# Fitting a minibinder to a putative anti-sigma-factor antagonist

A methionine lies between greasy and acidic patches on the target, a putative anti-sigma-factor antagonist from Megalodesulfovibrio gigas. An 80-residue helical minibinder is modelled against this surface. Every structure and outcome here reflects a computer prediction of the interface rather than a laboratory measurement.

Target sequence: MVTHRLVMTENIVAATVSALRQAAEQAMDSGATRLQLDLARVQDLDSVGLSVLIGISMSLQRAGGALELYNVRDEVFDIIHSMRLDKHFQVHRFPTERDATSS

Starting binder sequence: SEESNPNETPEERRERKRRLLEILGKQSLMPKKSYERLEKILEAPDEKVSDKELKFAAIKVLFFMQVQAADPDLAIELFQ

Predicted complex (target, then binder):
């Protein structure tokens, strides 16, 4: 199992997603079977971006691995969850400290 | 874009919804419940649908079209 980590610096949308696709292809060509994406800076996700993520996920699954998403912000998670893709990707939300309740 | 356009006029929004309905109508493999839900959102008057709801509906229509073209079985599974 070879794991590769990518830090996303752009949103995952049609205008900017080609860099993600290329980096993922390079990682898989180098033998990666698990790809971990850091989405801390990602604030938007469109249908083209989703399609690219699904394609990467399916390629990794065929190699016995997985696509894992980390630091997923609420707006992006809402899109993934509304599409029921949170069971298809391994999705880890941006940690919140919110239960530091003073309620 | 078809998914959101924050500077669109009401006429541009209406035309965007019409194009999305045309795309949706071609998705013959979409499960009936999902089709009907998306159709209801896209046909609703603007004051009854938030910008976020419309954005999510547009993403679903366009995403289904794209995934169906590449992997029809996956598209059906995701839209049950």
């Amino acid at each position: 199992m070879v794991t590769h980590r990518l830090v996303m610096t752009e949103n995952i949308v049609a205008a900017t997603v080609s860099a993600l696709r290329q980096a993922a292809e390079q990682a898989m060509d180098s033998g990666a079977t698990r790809l971990q994406l850091d989405l801390a800076r990602v604030q938007d996700l469109d249908s083209v971006g989703l399609s690219v993520l699904i394609g990467i996920s399916m390629s990794l699954q065929r190699a016995g691995g997985a696509l894992e998403l980390y630091n997923v912000r609420d707006e992006v998670f809402d899109i993934i969850h509304s599409m029921r893709l949170d069971k298809h990707f391994q999705v880890h939300r941006f940690p919140t400290e919110r239960d530091a309740t003073s309620s | 874009s078809e998914e959101s356009n924050p500077n669109e006029t009401p006429e541009e929004r209406r035309e965007r919804k019409r194009r999305l309905l045309e795309i949706l109508g071609k998705q013959s493999l979409m499960p009936k419940k999902s089709y009907e839900r998306l159709e209801k959102i896209l046909e609703a008057p603007d004051e009854k649908v938030s910008d976020k709801e419309l954005k999510f509906a547009a993403i679903k229509v366009l995403f289904f079209m794209q995934v169906q073209a590449a992997d029809p079985d996956l598209a059906i599974e995701l839209f049950q």

The methionine is the target's M83. Its nonpolar company includes L50, I54, I79 and L85, while D44, D46, E75 and D78 supply negative charge. The binder faces them mainly with its third and fourth helices. Each trial makes replacements in the best design so far, initially the starting binder, and is judged against it.

## 1. Q66F

Is Q66F likely to strengthen binding? No, it probably weakens it greatly. Q66, on the binder's third helix, hydrogen-bonds to the target's S47 and S51 and rests against V48. A phenylalanine side chain cannot make those bonds, and the variant has no reliable modelled pose. The serines may prefer a polar partner, or the ring may be too bulky.

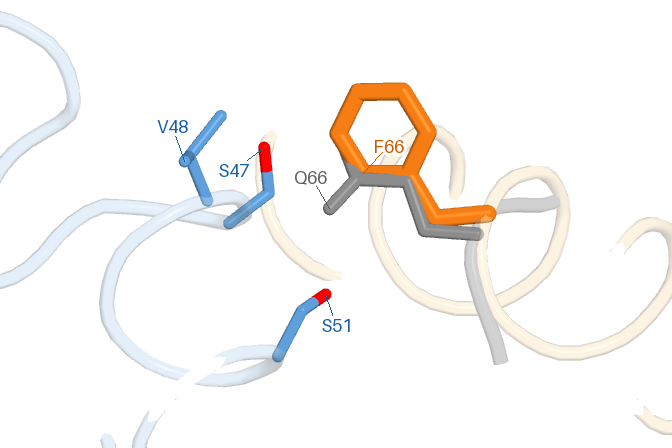
Q66F beside the target's S47, V48 and S51, with the old side chain gray, the new one orange and target residues blue. Throughout, dashed lines are the polar contacts of just the one model drawn; the description keeps to bonds found in a majority of the models.

## 2. L78V and Q80E

Should a variant with L78V and Q80E bind worse than the best design so far? Yes, it is predicted to bind worse. On the binder's fourth helix, valine keeps the leucine's contact with the target's L85. At the binder's tail, glutamate loses Q80's backbone hydrogen bond to the target's R84 and only grazes R84 and K87, despite their opposite charge. Either replacement could be responsible.

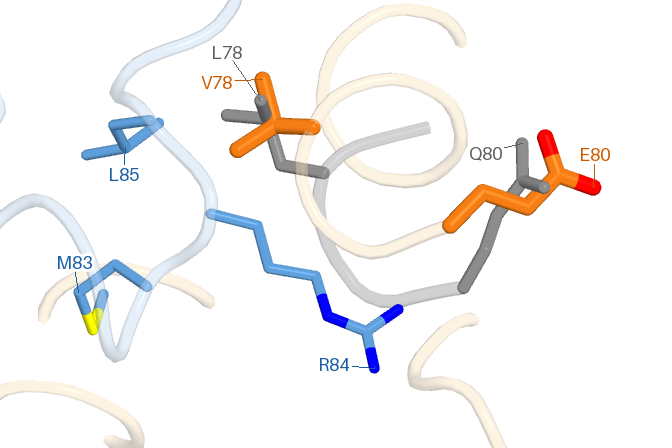
L78V and Q80E near the target's M83, R84 and L85.

## 3. K55Q and I59L

Do K55Q and I59L weaken or strengthen binding? They are expected to weaken it. Both sit on the third helix, where neutral glutamine gives up K55's salt bridge to the target's D44. Leucine at 59 keeps the target's S47 but trades I79 for D46, L50 and M83. The binder's K52 also loses its salt bridge to the target's D78. Lost charge pairing is a plausible cause, though the replacements are not separated.

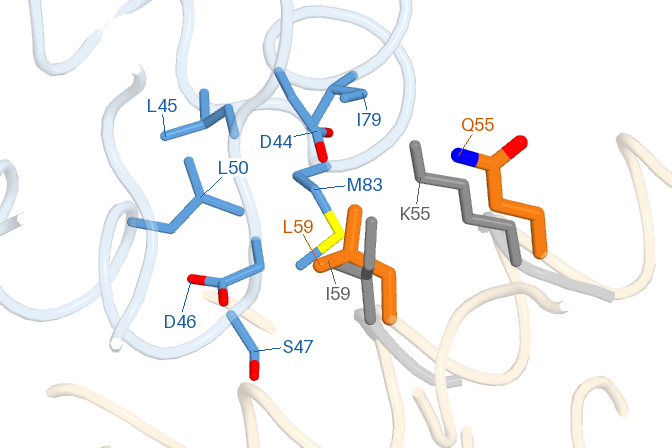
K55Q and I59L with the target's D44, D46, S47, L50, I79 and M83.

## 4. F63Y and L78M

Do F63Y and L78M disrupt association with the target? Yes, severe disruption is predicted. The binder's F63, on the third helix, nestles among the target's L50, S51, I54, M83 and L85, and the binder's L78 also leans on L85. The variant cannot be placed with confidence. Tyrosine's hydroxyl may be unwelcome in so greasy a patch, but the methionine could contribute too.

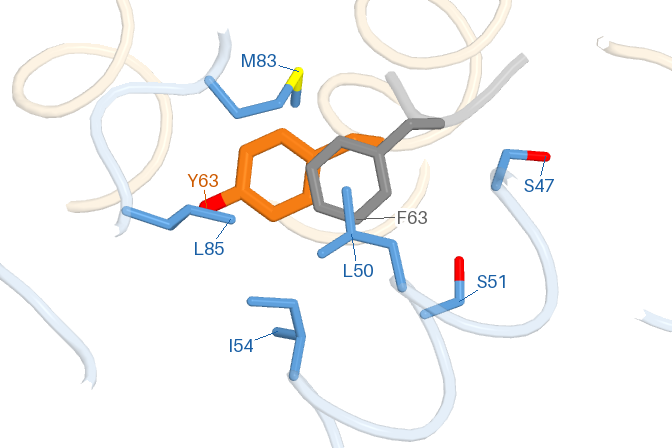
F63Y among the target's L50, S51, I54, M83 and L85.

## 5. F63Y and Q66Y

In what direction would F63Y with Q66Y move binding? Sharply downward, according to the prediction. The binder's Y63 keeps most of the phenylalanine's neighbors but loses the target's L85. Y66 still touches the target's S47 and V48, without the hydrogen bonds to S47 and S51. Rings at 66 have now fared badly twice, as have variants containing F63Y, so both replacements are suspect.

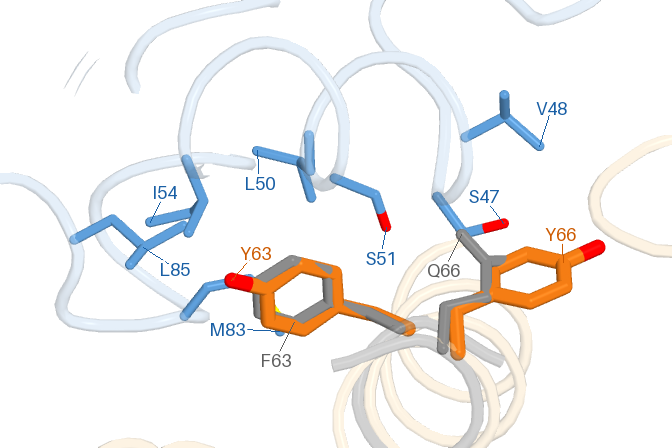
F63Y and Q66Y against the target's S47, V48, L50, S51, I54 and M83.

## 6. K55S and I59Q

Does the variant with K55S and I59Q enhance binding? No, it is computed to reduce binding greatly, and no dependable pose emerges. Serine cannot reproduce the lysine's salt bridge to the target's D44. Glutamine puts a polar amide where isoleucine lay against the target's S47 and I79. Giving up a charge pair and a nonpolar contact together may be too much.

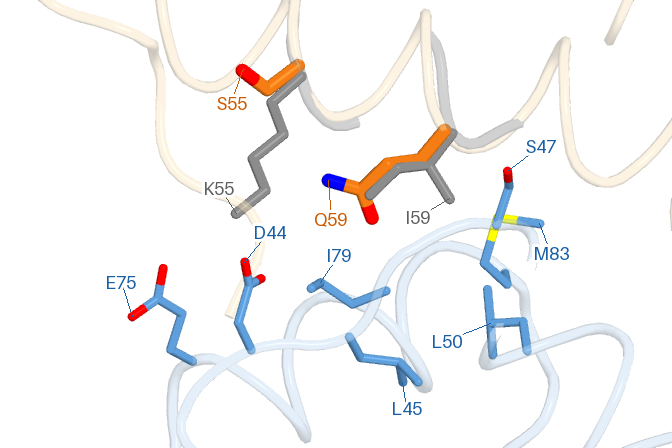
K55S and I59Q, laid onto the earlier design's pose, near the target's D44, S47 and I79.

## 7. K55N

Is K55N likely to strengthen binding? No, it probably weakens it. Short, neutral asparagine loses the salt bridge to the target's D44 and finds no lasting contact in its place. As a lone replacement, it shows that the lysine matters, and suggests that losing its charge also contributed in trials 3 and 6.

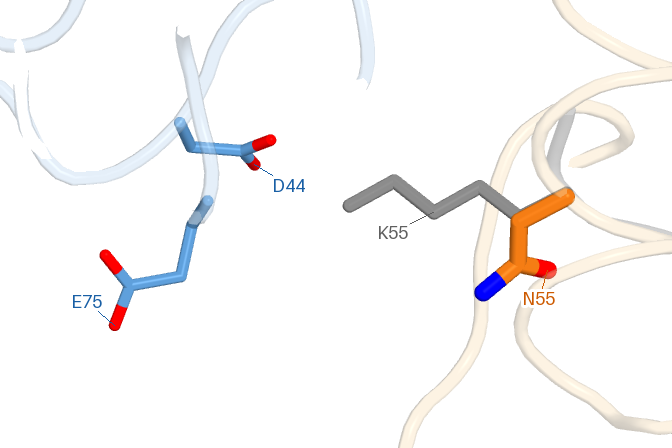
K55N near the target's D44 and E75.

## 8. F63L

Should the F63L variant bind worse than the best design so far? No, it is predicted to bind better. Leucine keeps the target's L50, S51, I54 and M83 but no longer reaches L85. Elsewhere, the binder's Q66 leaves the target's V48 and the binder's F79 leaves M83. The gain comes despite lost contacts, so a smaller nonpolar side chain may simply sit more comfortably here. F63L is carried forward.

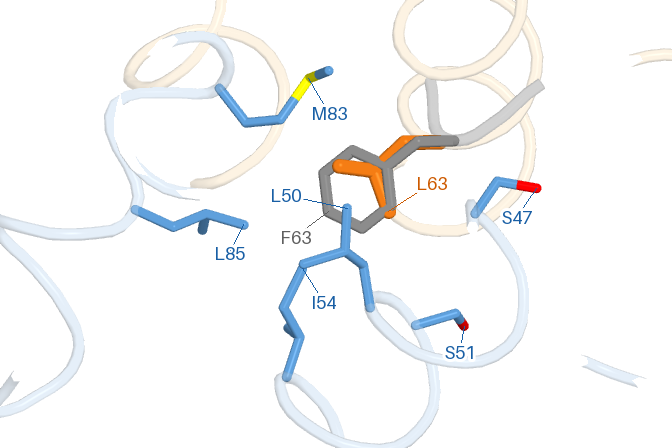
F63L amid the target's L50, S51, I54, M83 and L85.

## 9. L62N and A70D

Do L62N and A70D weaken or strengthen binding? They are expected to strengthen it. On the third helix, position 62 only brushes the target's S47 before and after, and position 70 has no persistent target contact in either form.

The changes appear elsewhere. The binder's K52 settles against the target's D78, and Q66 against S47 and V48, while the binder's E3, K60 and L63 lose packing with the target's D46, S82 and M83, respectively. These contacts do not clearly explain the gain. Both replacements are kept.

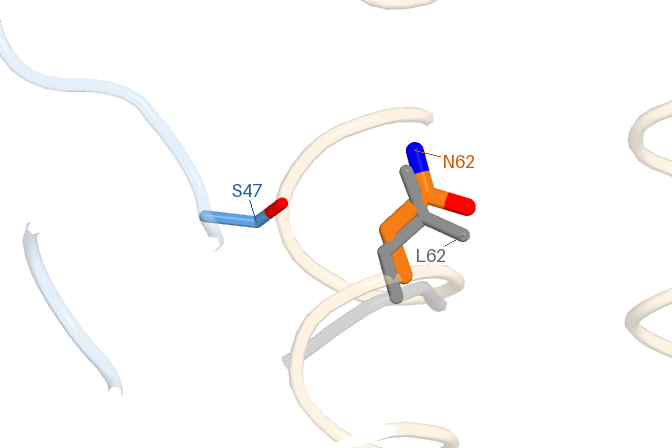
L62N beside the target's S47.

## 10. F56Y and L63F

Do F56Y and L63F disrupt association with the target? Yes, they are predicted to weaken it. Tyrosine at 56, on the third helix, lies on the target's D78, I79 and S82 just as phenylalanine does. The ring restored at 63 adds the target's S47, M83 and L85 to leucine's contacts, while the binder's K52 stops packing against D78. Touching more of the target again fails to mean a better fit.

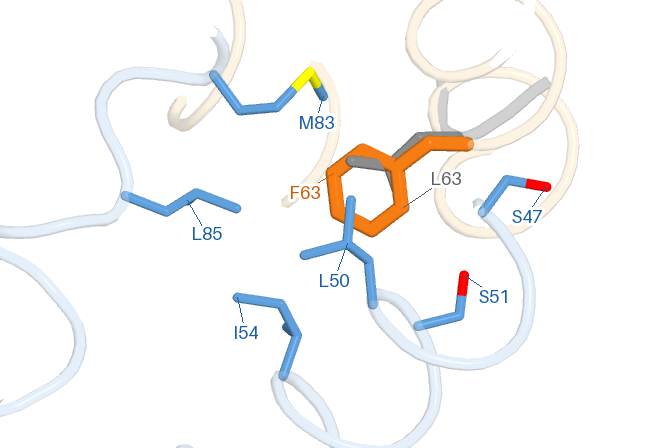
L63F among the target's S47, L50, S51, I54, M83 and L85.

## 11. F56Y

In what direction would F56Y alone move binding? Hardly at all, in the prediction. Tyrosine keeps the ring's contacts and adds a hydrogen bond to the target's D78. Meanwhile the binder's K52 loses its packing on D78, and L63 exchanges the target's I54 for M83. This partly polar spot appears to accept either ring, which points to L63F as the cost in trial 10. F56 stays.

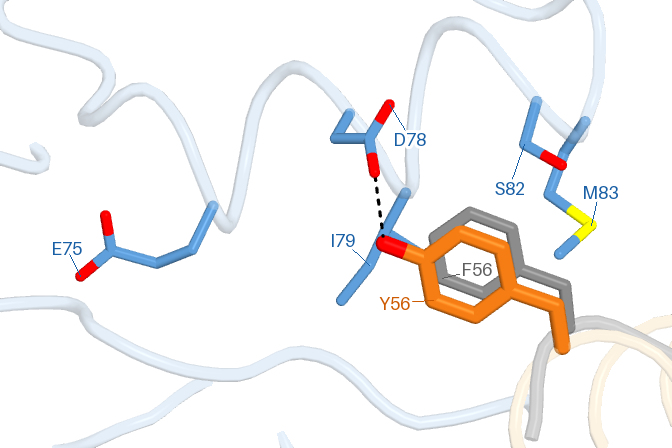
F56Y next to the target's D78, I79 and S82.

## 12. I59R

Does I59R enhance binding? No, a large reduction is predicted. The binder's I59 now rests on the target's S47 and M83, and arginine extends to L50 and I79 as well. That puts a charge among nonpolar side chains with no salt bridge to compensate. The binder's K52 and F56 also lose hold of the target's D78, suggesting that the long side chain unsettles its neighbors.

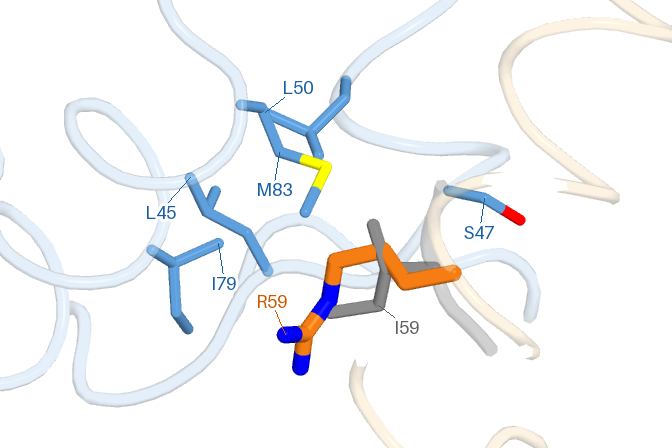
I59R with the target's S47, L50, I79 and M83.

## 13. L63Q

Is L63Q likely to strengthen binding? No, it probably weakens it a great deal. Glutamine hydrogen-bonds to the target's S51 and touches L50 and M83, but loses I54. The new bond apparently cannot repay the cost of moving an amide out of water and into a mostly greasy patch.

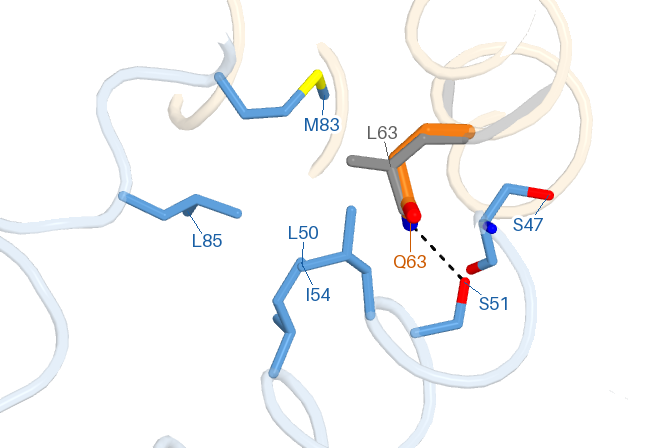
L63Q near the target's L50, S51, I54 and M83.

## 14. L63N

Should the L63N variant bind worse than the best design so far? Yes, it is expected to bind far worse. Asparagine is close to leucine in size, yet with it in place of leucine's contacts with the target's L50, S51 and I54, no trustworthy pose is found. Together with L63Q, this suggests that position 63 needs nonpolar character as well as modest size.

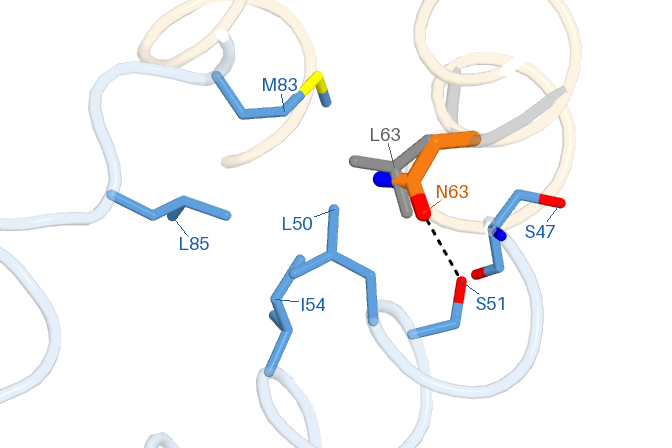
L63N facing the target's L50, S51 and I54.

## 15. K55R

Does K55R weaken or strengthen binding? Neither; predicted binding holds about steady. Arginine preserves the salt bridge to the target's D44 and adds a hydrogen bond to the backbone of L45. Set beside the neutral replacements, this suggests that a long, positive side chain is what counts. K55 is retained.

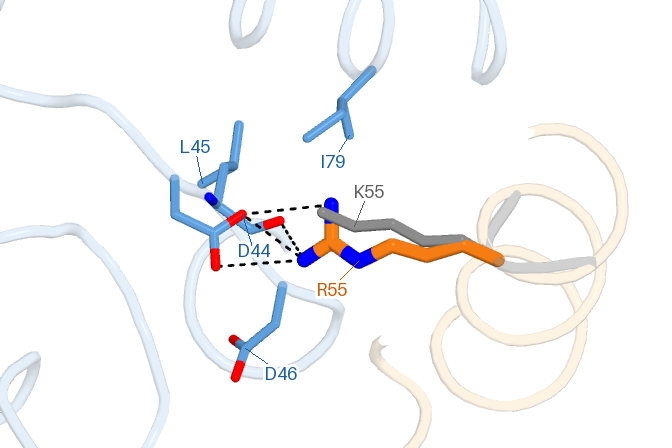
K55R by the target's D44 and L45.

## 16. Q80K

Does Q80K disrupt association with the target? No, the computed association is essentially unaffected. The binder's last residue keeps its backbone hydrogen bond to the target's R84. That bond does not use the binder's side chain, which may be why lysine is tolerated even beside an arginine. Q80 remains.

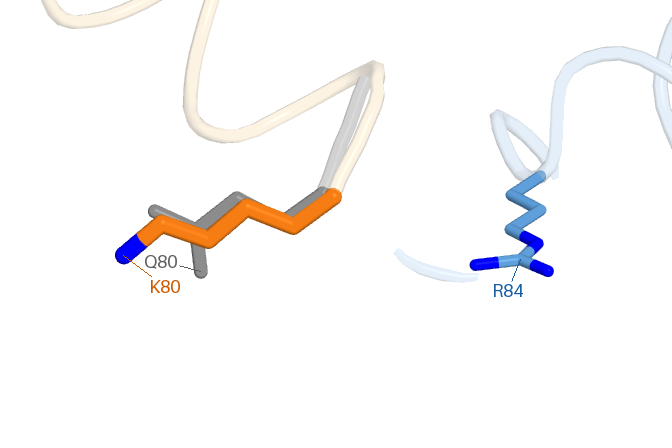
Q80K beside the target's R84.

## 17. L78V and Q80Y

In what direction would L78V with Q80Y move binding? Downward, by the prediction. The binder's L78 now presses on the target's L85 and H88, whereas valine only skims I54, M83, R84 and L85. Tyrosine at 80 loses the backbone bond to R84, and the binder's Q66 loses packing on the target's S47 and V48. As in trial 2, valine may be too short, but it is not tested alone.

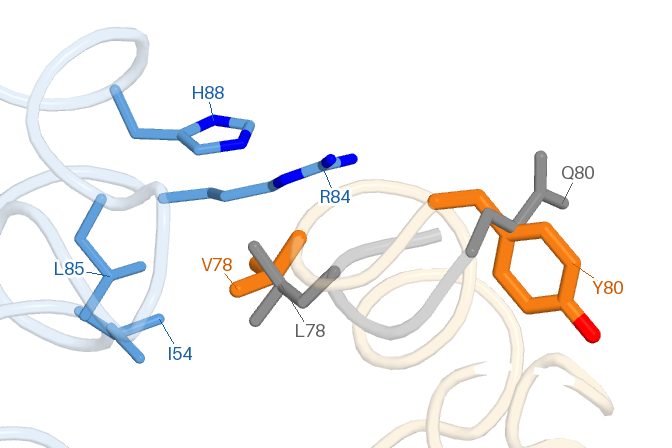
L78V and Q80Y near the target's I54, R84, L85 and H88.

## 18. N62L and L63F

Does the variant with N62L and L63F enhance binding? No, it is predicted to reduce it. Both replacements restore starting residues. Position 62 still only grazes the target's S47, while F63 regains M83 and L85 and the binder's Q66 recovers its hydrogen bond to S51. These gains do not account for the decline, though it agrees with the earlier preference for leucine at 63.

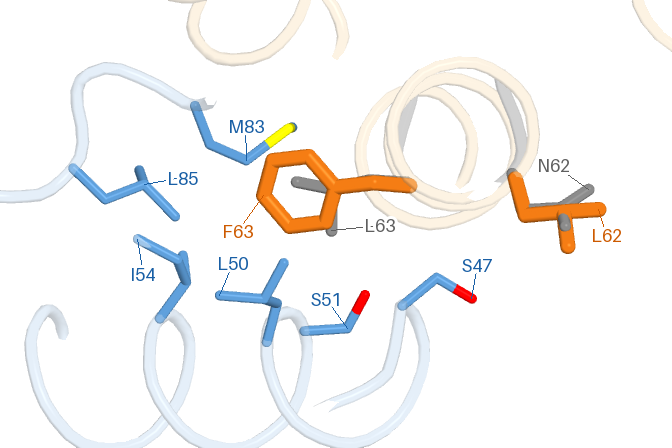
N62L and L63F with the target's S47, L50, S51, I54, M83 and L85.

## 19. K52R and K60H

Are K52R and K60H likely to strengthen binding? Yes, they probably do. On the third helix, R52 keeps the lysine's salt bridge to the target's D78 and adds one to E75. H60 lies against the target's M83, as K60 did.

Elsewhere, the binder's L78 gains the target's I54 and a backbone hydrogen bond to H88, while the binder's Q66 loses packing and Q80 loses its bond to R84. Arginine's broad charged tip spanning both acids is an appealing explanation, but neither replacement is tested alone. Both are kept.

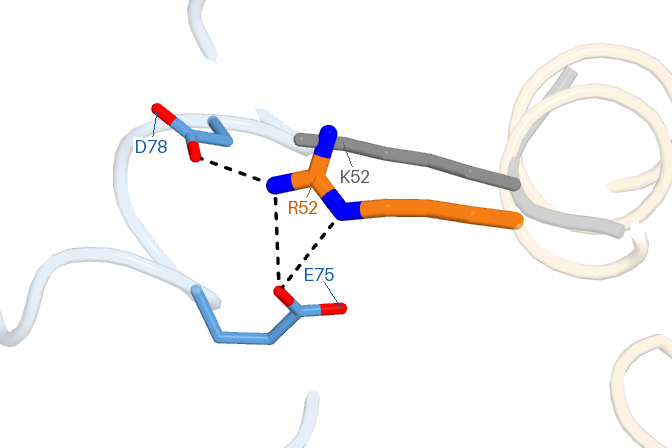
K52R with the target's E75 and D78.

## The resulting design

The best design overall carries K52R, K60H, L62N, F63L and A70D. It is predicted to bind far better than the starting binder, with a confidently modelled interface.

Final binder sequence: SEESNPNETPEERRERKRRLLEILGKQSLMPKKSYERLEKILEAPDEKVSDRELKFAAIHVNLFMQVQADDPDLAIELFQ

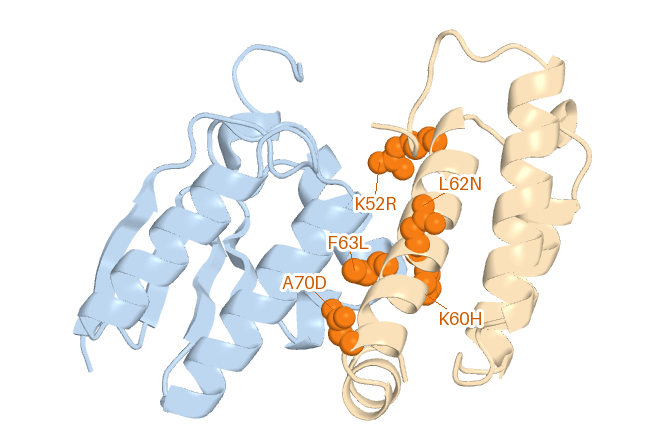
The whole final complex, with the target pale blue, the binder pale orange and side chains that differ from the start as orange spheres.

## What this target wants from a binder

The predictions favor a nonpolar center on the binder's third helix. Leucine at 63 suits the target's L50, I54 and M83 better than phenylalanine does, and isoleucine at 59 covers I79 and M83. At 56, either phenylalanine or tyrosine can lie across the target's D78, I79 and S82.

Around that center, they favor long, positive side chains facing the target's acids: lysine or arginine at 55 for D44, and arginine at 52, introduced alongside histidine at 60, for E75 and D78. Glutamine at 66 supplies a polar partner for the target's S47. Leucine at binder position 78 seems worth keeping, and N62 with D70 helps as a pair for unclear reasons.

The predictions argue against polar side chains at 63, arginine at 59, neutral replacements at 55 and rings at 66. They also discourage adding contacts for their own sake, since extra hydrogen bonds and broader packing repeatedly bring no computed gain.